# An antibody Fv against a T9SS C-terminal target domain

Our starting design is an antibody Fv whose CDR-H2, CDR-H3 and CDR-L3 gather around an exposed, largely hydrophobic loop. That loop belongs to our target, a T9SS C-terminal target domain-containing protein from Ignavibacteriales.

The target sequence: MRMDGNIMSIWTALIDDSQLATGIEQEQHVPSEFRLYQNYPNPFNPETTISYDLKEPAHIQLKVYNVLGLEIATLVDESKQPGNYKVTVNARHLERSREMASGVYVYRLTTGKSEAVCKMVYLK

The starting design: VH: QVQLVESGGGVAQPGRSLRLSCAASGFTFSKYGMHWVRQAPGKGLEWVAGINSLLDIIYYTDSVKGRFTISRDNSRSTLYLDINSLRAEDTAVYYCARLEVLDGEGYFDLWGLGTLVTVSS VL: DIQVTQSPSSLSAFVGDRVTITCRASQGIDSLFNWYQQKPGRAPKLLISSNGRLQRGVPSRFTASGSGTHFTLTISSLQPEDFATYYCQQIPISLTLAFGGGTKVDIK

Backbone model:
């Protein structure tokens, strides 16, 4: 059975024998690589989405830094299974009631073995 | 020894250019944000420019934007400041400074001795 | 932009005096403040980071406190080696690196 992302799509439960037109099978799709995508929208105001792929189980951290390298937020800090993931950032409601100023920021995804870094632009 | 050594200062006429260098030793240069801070004679400290260690993102104080260029060469552990279109108000001692980031804190924990730039007609 | 106002701009004091130097930011929410000492002809030296963390080799007569937009450096009993210019530096979450204007501490 093929699964779209981590969601199983089941066609066989909806079909009698005379209506099997496509024979849809759903498979779990595990990403082939560890990857951090550019956020969208970018620039953003006040929300953006960060996407990433995990090819294997890992404890991950996804953190936001200002251009000085100071950590301003932790968006994800947990163990995850392989898959495709998204997280939403709201510049007005960061951790500890912090509010972002307009400017360039960096987000960094780390595991025990890997890291990836991208920049994003907040424009009020 | 952990140290920063600036060079390239001197006397220059308005409208000319200078390159300042800062040689780092005793630490992993590429792991740190690096900055220039200047001090006009008899005046206070003014932050000028920085380049971070994450994506080498560059930022400037407004008064120098468009005239100054910060850069770094990690293979030579050297920070640069190219100062173009020099003005009298650029006369200052220029310090190279290392930004330490620890536990969500940021501070300049290592400074060079400075190099003097004098702009005179 | 965040403006940092440091006061007084200078003071004269006797050895043994208690000295207080103040920095205010025009805005900021729980900003971190660093304090530097600079002697003539020398580079600045970090004294206190993160609103009170005393750097190695800095005497305990130096203390810093404050929150919000108001921060102080106190020297409880001024010593001859403390005659210098002191600078605060605000490190906010936003991108603004601002030094205070400095406080020159002279012998009286």
């Amino acid at each position: 059975m093929r699964m779209d992302g981590n969601i199983m799509s089941i066609w066989t439960a909806l079909i009698d024998d005379s209506q099997l037109a496509t024979g849809i099978e759903q498979e779990q799709h595990v990403p082939s690589e560890f990857r951090l995508y550019q956020n969208y929208p970018n620039p953003f105001n006040p929300e953006t989405t960060i996407s990433y792929d995990l090819k294997e189980p890992a404890h991950i951290q996804l953190k936001v830094y200002n251009v000085l390298g100071l950590e301003i937020a932790t968006l994800v800090d947990e163990s995850k299974q392989p898959g495709n993931y998204k997280v939403t950032v709201n510049a007005r409601h960061l951790e500890r009631s912090r509010e972002m100023a307009s400017g360039v920021y960096v987000y960094r995804l780390t595991t025990g073995k890997s890291e990836a870094v991208c920049k994003m632009v907040y424009l009020k | 020894q952990v140290q920063l050594v600036e060079s390239g200062g001197g006397v220059a006429q308005p409208g000319r250019s200078l390159r300042l260098s800062c040689a780092a030793s005793g630490f992993t240069f590429s792991k740190y944000g690096m900055h220039w801070v200047r001090q006009a004679p008899g005046k206070g400290l003014e932050w000028v420019a920085g380049i971070n260690s994450l994506l080498d993102i560059i930022y400037y104080t407004d008064s120098v934007k468009g005239r100054f260029t910060i850069s770094r060469d990690n293979s030579r552990s050297t920070l640069y400041l190219d100062i173009n279109s020099l003005r009298a108000e650029d006369t200052a001692v220029y310090y190279c400074a290392r930004l330490e980031v620890l536990d969500g804190e940021g501070y300049f924990d290592l400074w060079g001795l400075g190099t003097l730039v004098t702009v005179s007609s | 932009d965040i403006q940092v106002t440091q006061s007084p701009s200078s003071l004269s004091a006797f050895v043994g005096d208690r000295v207080t130097i103040t920095c205010r930011a025009s805005q900021g929410i729980d900003s971190l403040f660093n304090w530097y000492q600079q002697k003539p002809g020398r580079a600045p030296k970090l004294l206190i980071s993160s609103n009170g963390r005393l750097q190695r080799g800095v005497p305990s007569r130096f203390t810093a406190s404050g929150s919000g937009t108001h921060f102080t450096l106190t020297i409880s009993s001024l010593q001859p080696e403390d005659f210098a210019t002191y600078y605060c530096q605000q490190i906010p979450i936003s991108l603004t690196l601002a030094f205070g204007g400095g406080t020159k501490v002279d012998i009286k």

H: and L: mark the antibody's heavy and light chains, each numbered sequentially; residues without a prefix are the target's. The loop runs from Val67 to Leu70, and CDR-H2 also reaches the neighbouring strands. Every structure and outcome here is a model's prediction, plausible but untested. We compare each variant with the reference, the best design so far.

## 1. H:Asp56 and L:Asp30

We put asparagine in place of both H:Asp56, in CDR-H2, and L:Asp30, in CDR-L1. Neither aspartate has a steady target contact. The variant ranks better and becomes the reference. L:Asn30 hydrogen-bonds to Glu99, while H:Asn56 stays uninvolved. Removing negative charge near a glutamate may help, though the two replacements aren't separated.

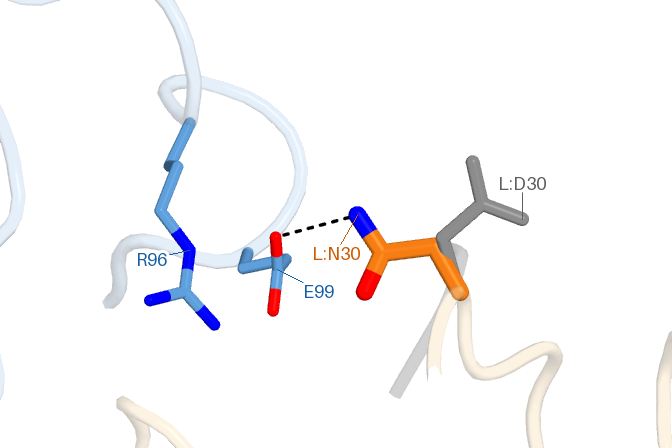
Asparagine in place of L:Asp30 near Arg96 and Glu99, with the old side chain gray, the new one orange and the target blue. In every panel, a dashed line is a polar contact in that particular model; a bond that most other predictions lack is treated as absent in the text.

## 2. H:Asn52 and H:Leu99

Next comes aspartate in place of H:Asn52, which hydrogen-bonds to Val67's backbone, and alanine in place of H:Leu99, which rests against Leu68 from CDR-H3. This is expected to be a much weaker binder. The model cannot place it reliably. Aspartate lacks the amide's hydrogen-bond donor and alanine offers little packing, so either could be responsible.

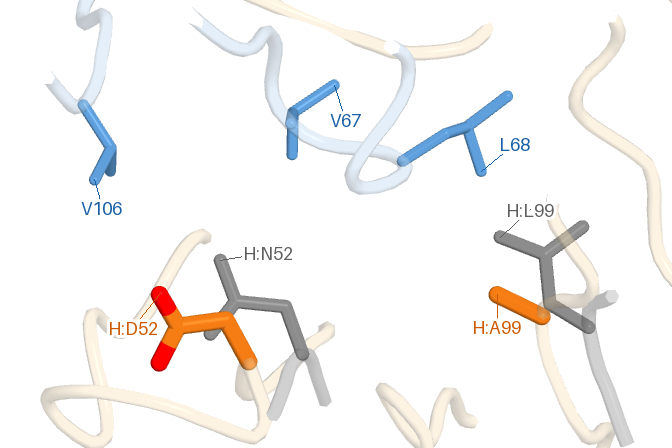
Aspartate in place of H:Asn52 and alanine in place of H:Leu99, with Val67, Leu68 and Val106.

## 3. H:Tyr59 and L:Leu97

H:Tyr59 leans on Val67, and L:Leu97, in CDR-L3, on Leu68. With histidine in place of the tyrosine and aspartate in place of the leucine, the design ranks far worse. No convincing complex emerges, perhaps because both replacements bring polarity to a greasy loop.

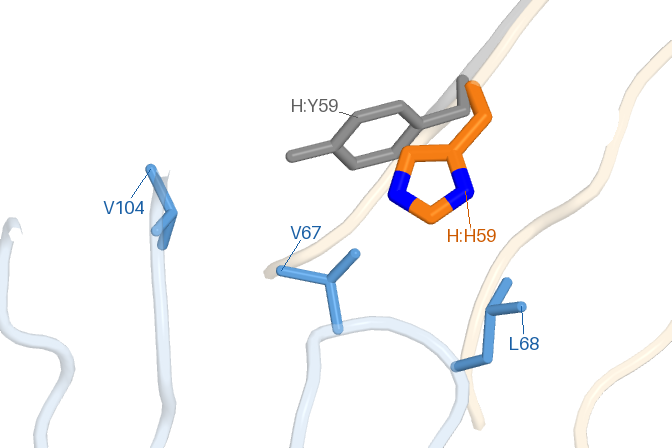
Histidine in place of H:Tyr59, overlaid on the reference pose beside Val67, Leu68 and Val104.

## 4. H:Leu55 and L:Ile93

Now take aspartate in place of H:Leu55, which covers Val106 and Val117 through Lys119, and glutamine in place of L:Ile93, which touches Ile72, Arg96, Glu99 and Met100 and bonds to Asn66 through its backbone. The pair is predicted to impair binding severely. The pose becomes uncertain, plausibly from losing hydrophobic packing on both sides of the loop.

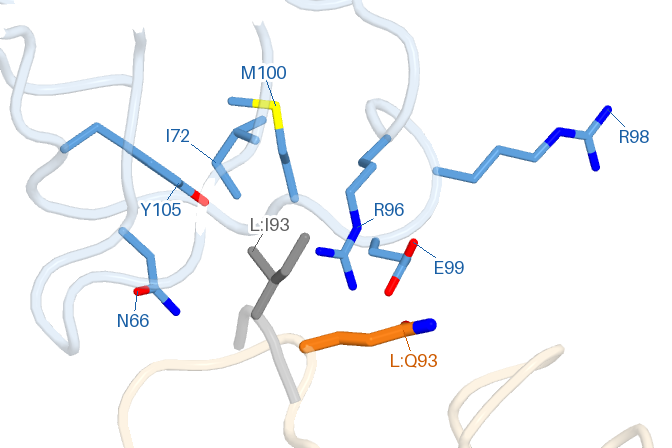
Glutamine in place of L:Ile93, overlaid on the reference pose near Asn66, Ile72 and Arg96.

## 5. H:Asn52 and H:Gly104

We try serine in place of H:Asn52, Val67's partner, and proline in place of H:Gly104, whose backbone hydrogen-bonds to Arg96. The result ranks far worse. There is no trustworthy pose to inspect, but serine may fall short of Val67, and proline may distort CDR-H3.

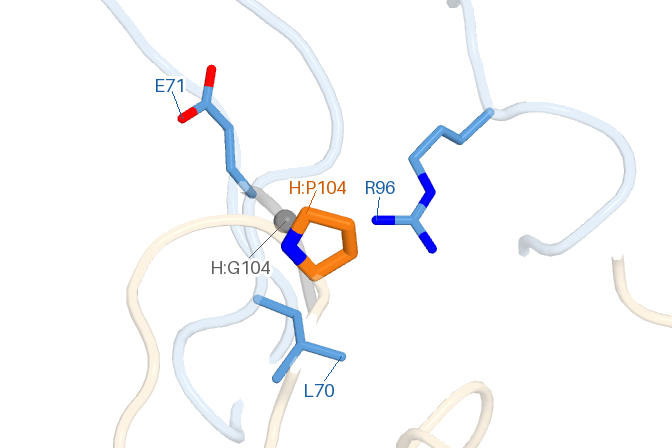
Proline in place of H:Gly104, overlaid on the reference pose near Leu70, Glu71 and Arg96.

## 6. L:Leu97

Here we have only arginine in place of L:Leu97, which sits against Leu68. We get what is expected to be a much weaker binder, without a dependable pose. Together with the earlier aspartate, this suggests that charge of either sign is unwelcome beside Leu68.

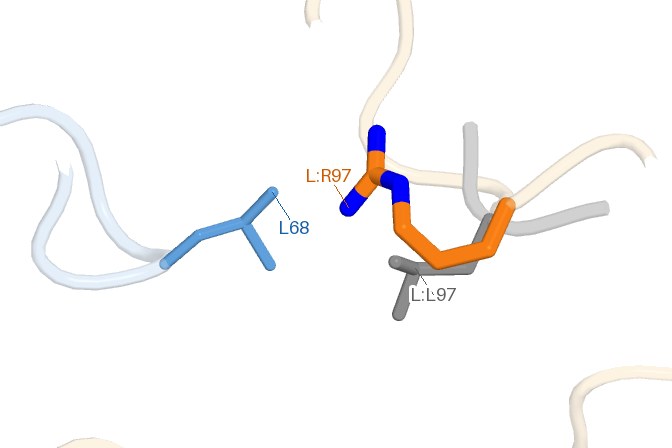
Arginine in place of L:Leu97, with Leu68.

## 7. L:Pro92

L:Pro92 only grazes Asn66. Serine in its place is predicted to improve binding, and we carry it forward. The serine merely brushes Asn66, Leu68 and Leu70, but L:Ile93 trades Met100 for Leu70, and H:Ile57 reaches Lys119. A small residue free of proline's ring may let CDR-L3 settle differently.

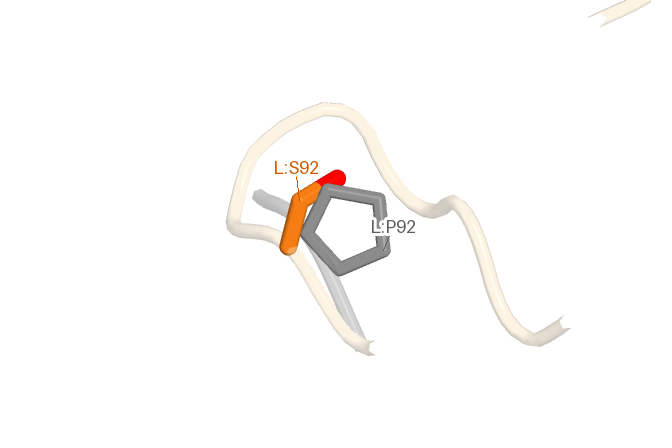
Serine in place of L:Pro92, with no target residue near enough to draw.

## 8. L:Asn30 and L:Ser92

Consider aspartate in place of L:Asn30, currently without a steady partner, and phenylalanine in place of L:Ser92, which skims the loop. This ranks worse. The aspartate finds no partner and the ring scarcely meets Leu68, so the contacts explain little.

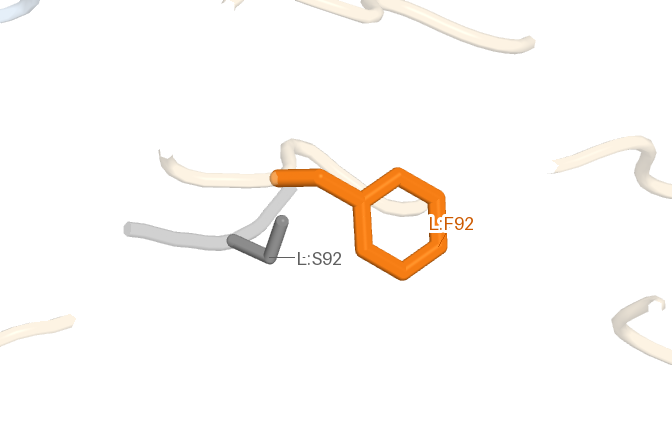
Phenylalanine in place of L:Ser92, with no target residue near enough to draw.

## 9. L:Ile91

L:Ile91 lies against Leu68. Phenylalanine in place of this isoleucine is predicted to impair binding. The ring touches both Leu68 and Leu70, yet the extra contact doesn't pay; its shape may suit the space less well.

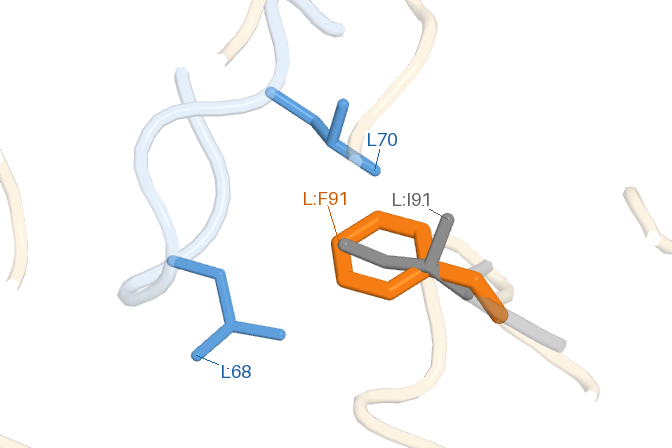
Phenylalanine in place of L:Ile91, with Leu68 and Leu70.

## 10. H:Asn52 and L:Ile91

We combine glutamate in place of H:Asn52, bonded to Val67, with phenylalanine in place of L:Ile91, beside Leu68. The combination ranks worse. Glutamate still touches Val67 but loses the hydrogen bond, while the ring again adds Leu70. H:Leu54 gains Arg108, and H:Leu55 gains Val106. Since phenylalanine alone also ranks worse, we can't tell what glutamate costs.

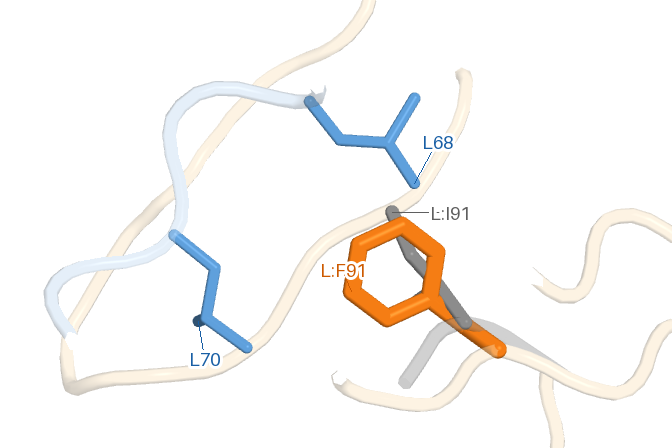
Phenylalanine in place of L:Ile91 in this variant, with Leu68 and Leu70.

## 11. L:Asn30 and L:Ile93

This variant has aspartate in place of the unpartnered L:Asn30 and tyrosine in place of L:Ile93, which contacts Leu70, Ile72 and Arg96 and bonds to Asn66. It ranks about the same, so the reference stays. Tyrosine keeps those contacts and adds a hydrogen bond to Arg96, while aspartate grazes Arg96 through Arg98. The replacements may be neutral, or may cancel.

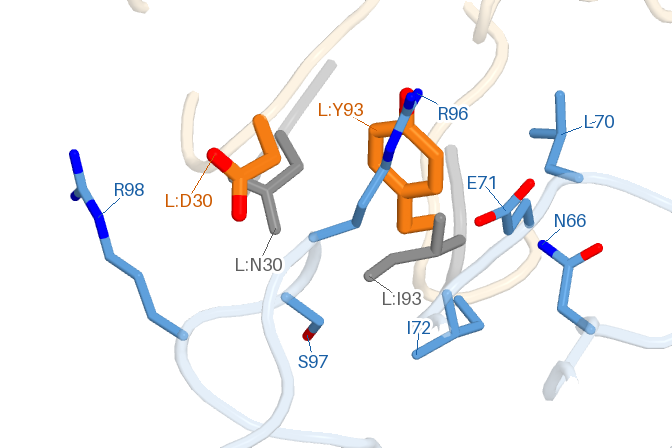
Tyrosine in place of L:Ile93 and aspartate in place of L:Asn30, near Asn66, Ile72, Arg96 and Arg98.

## 12. H:Leu55 and L:Leu95

H:Leu55 covers Val117 through Lys119, and L:Leu95 covers Asn66 through Leu68. Valine in place of the first and proline in place of the second are predicted to impair binding sharply. The model finds no reliable arrangement. Valine's shorter reach or proline's rigid backbone could be the cause.

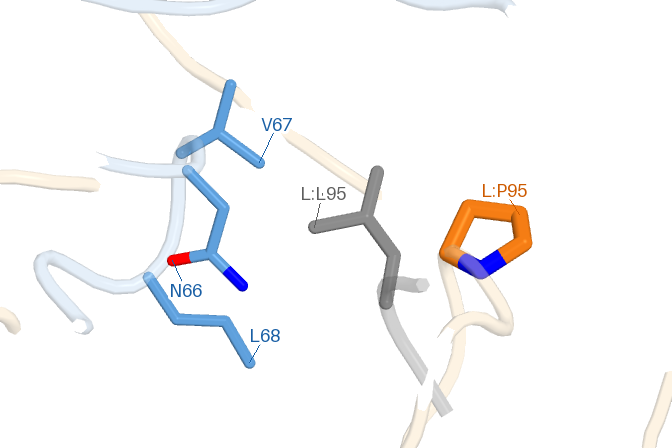
Proline in place of L:Leu95, overlaid on the reference pose beside Asn66, Val67 and Leu68.

## 13. L:Ile93 and L:Leu95

We pair tyrosine in place of L:Ile93, against Leu70, Ile72 and Arg96, with serine in place of L:Leu95, against Asn66 through Leu68. This is expected to be a stronger binder and becomes the reference. Tyrosine preserves isoleucine's contacts, and serine touches only Leu68. L:Leu97 leaves Leu68, and H:Ile57 leaves Lys119. The contacts don't explain the gain, though a smaller residue might make room for the ring.

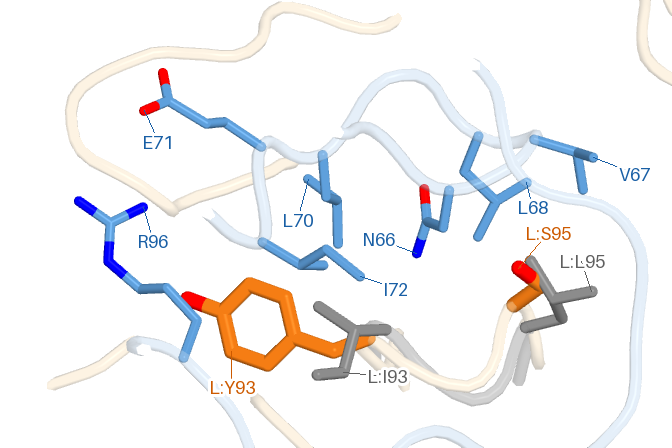
Tyrosine in place of L:Ile93 and serine in place of L:Leu95, with Asn66, Leu68, Leu70, Ile72 and Arg96.

## 14. H:Val101 and L:Asn30

Now we put phenylalanine in place of H:Val101, which meets Gly69 and Leu70, and leucine in place of L:Asn30, presently against Ser97. The variant ranks far worse. The ring extends to Leu68, which loses H:Leu99 and regains L:Leu97, and L:Leu30 meets Glu99. Crowding in CDR-H3 is one possible cause, and a greasy side chain beside glutamate is another.

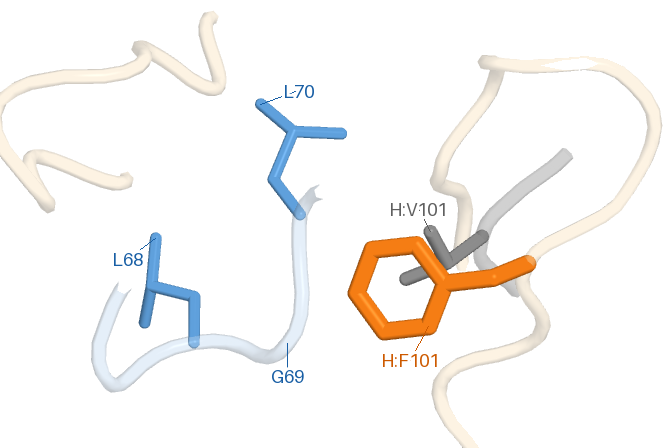
Phenylalanine in place of H:Val101, with Leu68, Gly69 and Leu70.

## 15. H:Ile58 and H:Leu99

H:Ile58 has no steady target contact, while H:Leu99 rests on Leu68. Alanine in place of the isoleucine and phenylalanine in place of the leucine are predicted to improve binding, and we keep both. The ring may cover Leu68 more fully, though the untouching alanine could contribute indirectly. L:Ser95 leaves Leu68, L:Ser94 bonds to Glu99's backbone, and H:Ile57 regains Lys119.

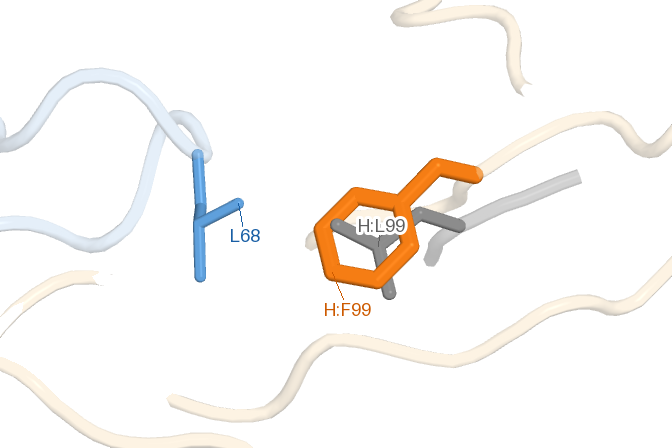
Phenylalanine in place of H:Leu99, with Leu68.

## 16. H:Leu55 and L:Ser95

We try phenylalanine in place of H:Leu55, which spans Val106 and Val117 through Lys119, and threonine in place of L:Ser95, now hydrogen-bonded to Asn66. This is expected to be a weaker binder. Phenylalanine misses Val106, and threonine lies along Asn66 through Leu68 without serine's bond. L:Ser92 and L:Ser94 lose their hydrogen bonds too, so a disturbed CDR-L3 network may be part of the cost.

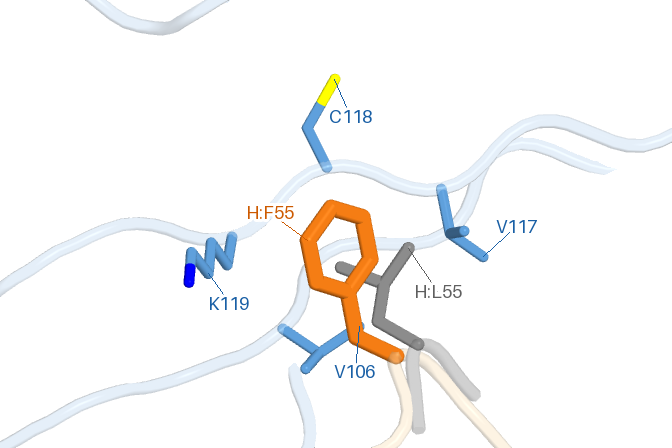
Phenylalanine in place of H:Leu55, with Val106, Val117, Cys118 and Lys119.

## What this target wants

The best design is variant 15, which ranks far better than the start and has a confidently predicted interface. It carries H:Asn56, H:Ala58, H:Phe99, L:Asn30, L:Ser92, L:Tyr93 and L:Ser95.

Its sequence: VH: QVQLVESGGGVAQPGRSLRLSCAASGFTFSKYGMHWVRQAPGKGLEWVAGINSLLNIAYYTDSVKGRFTISRDNSRSTLYLDINSLRAEDTAVYYCARFEVLDGEGYFDLWGLGTLVTVSS VL: DIQVTQSPSSLSAFVGDRVTITCRASQGINSLFNWYQQKPGRAPKLLISSNGRLQRGVPSRFTASGSGTHFTLTISSLQPEDFATYYCQQISYSSTLAFGGGTKVDIK

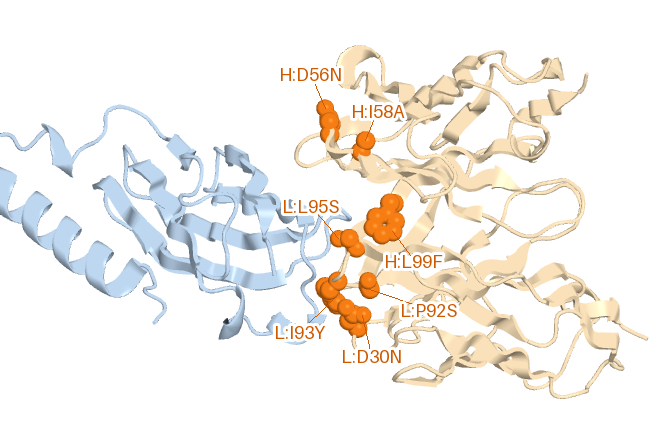
The final complex, with the target pale blue, the binder pale orange and the changed side chains as orange spheres.

The predictions favor hydrophobic cover for the target loop: H:Ile57 and H:Tyr59 at Val67, H:Phe99 at Leu68, and the more compact H:Val101 and L:Ile91 at Gly69 and Leu70. On the adjoining strands, they favor leucines at H:54 and H:55.

Around that core, they favor well-placed hydrogen bonds. H:Asn52 holds Val67's backbone, L:Ser92, L:Tyr93 and L:Ser95 converge on Asn66, and L:Ser94 reaches Glu99's backbone. The tyrosine also lies across Leu70 and Ile72 and bonds to Arg96.

The clearest things to avoid are charge at L:97 and phenylalanine at L:91. Paired replacements also caution against acids at H:52 and H:55, proline at H:104 or L:95, and aromatic bulk at H:101 or L:92. Added contacts alone don't make a design rank better here; fit around the loop appears to matter more.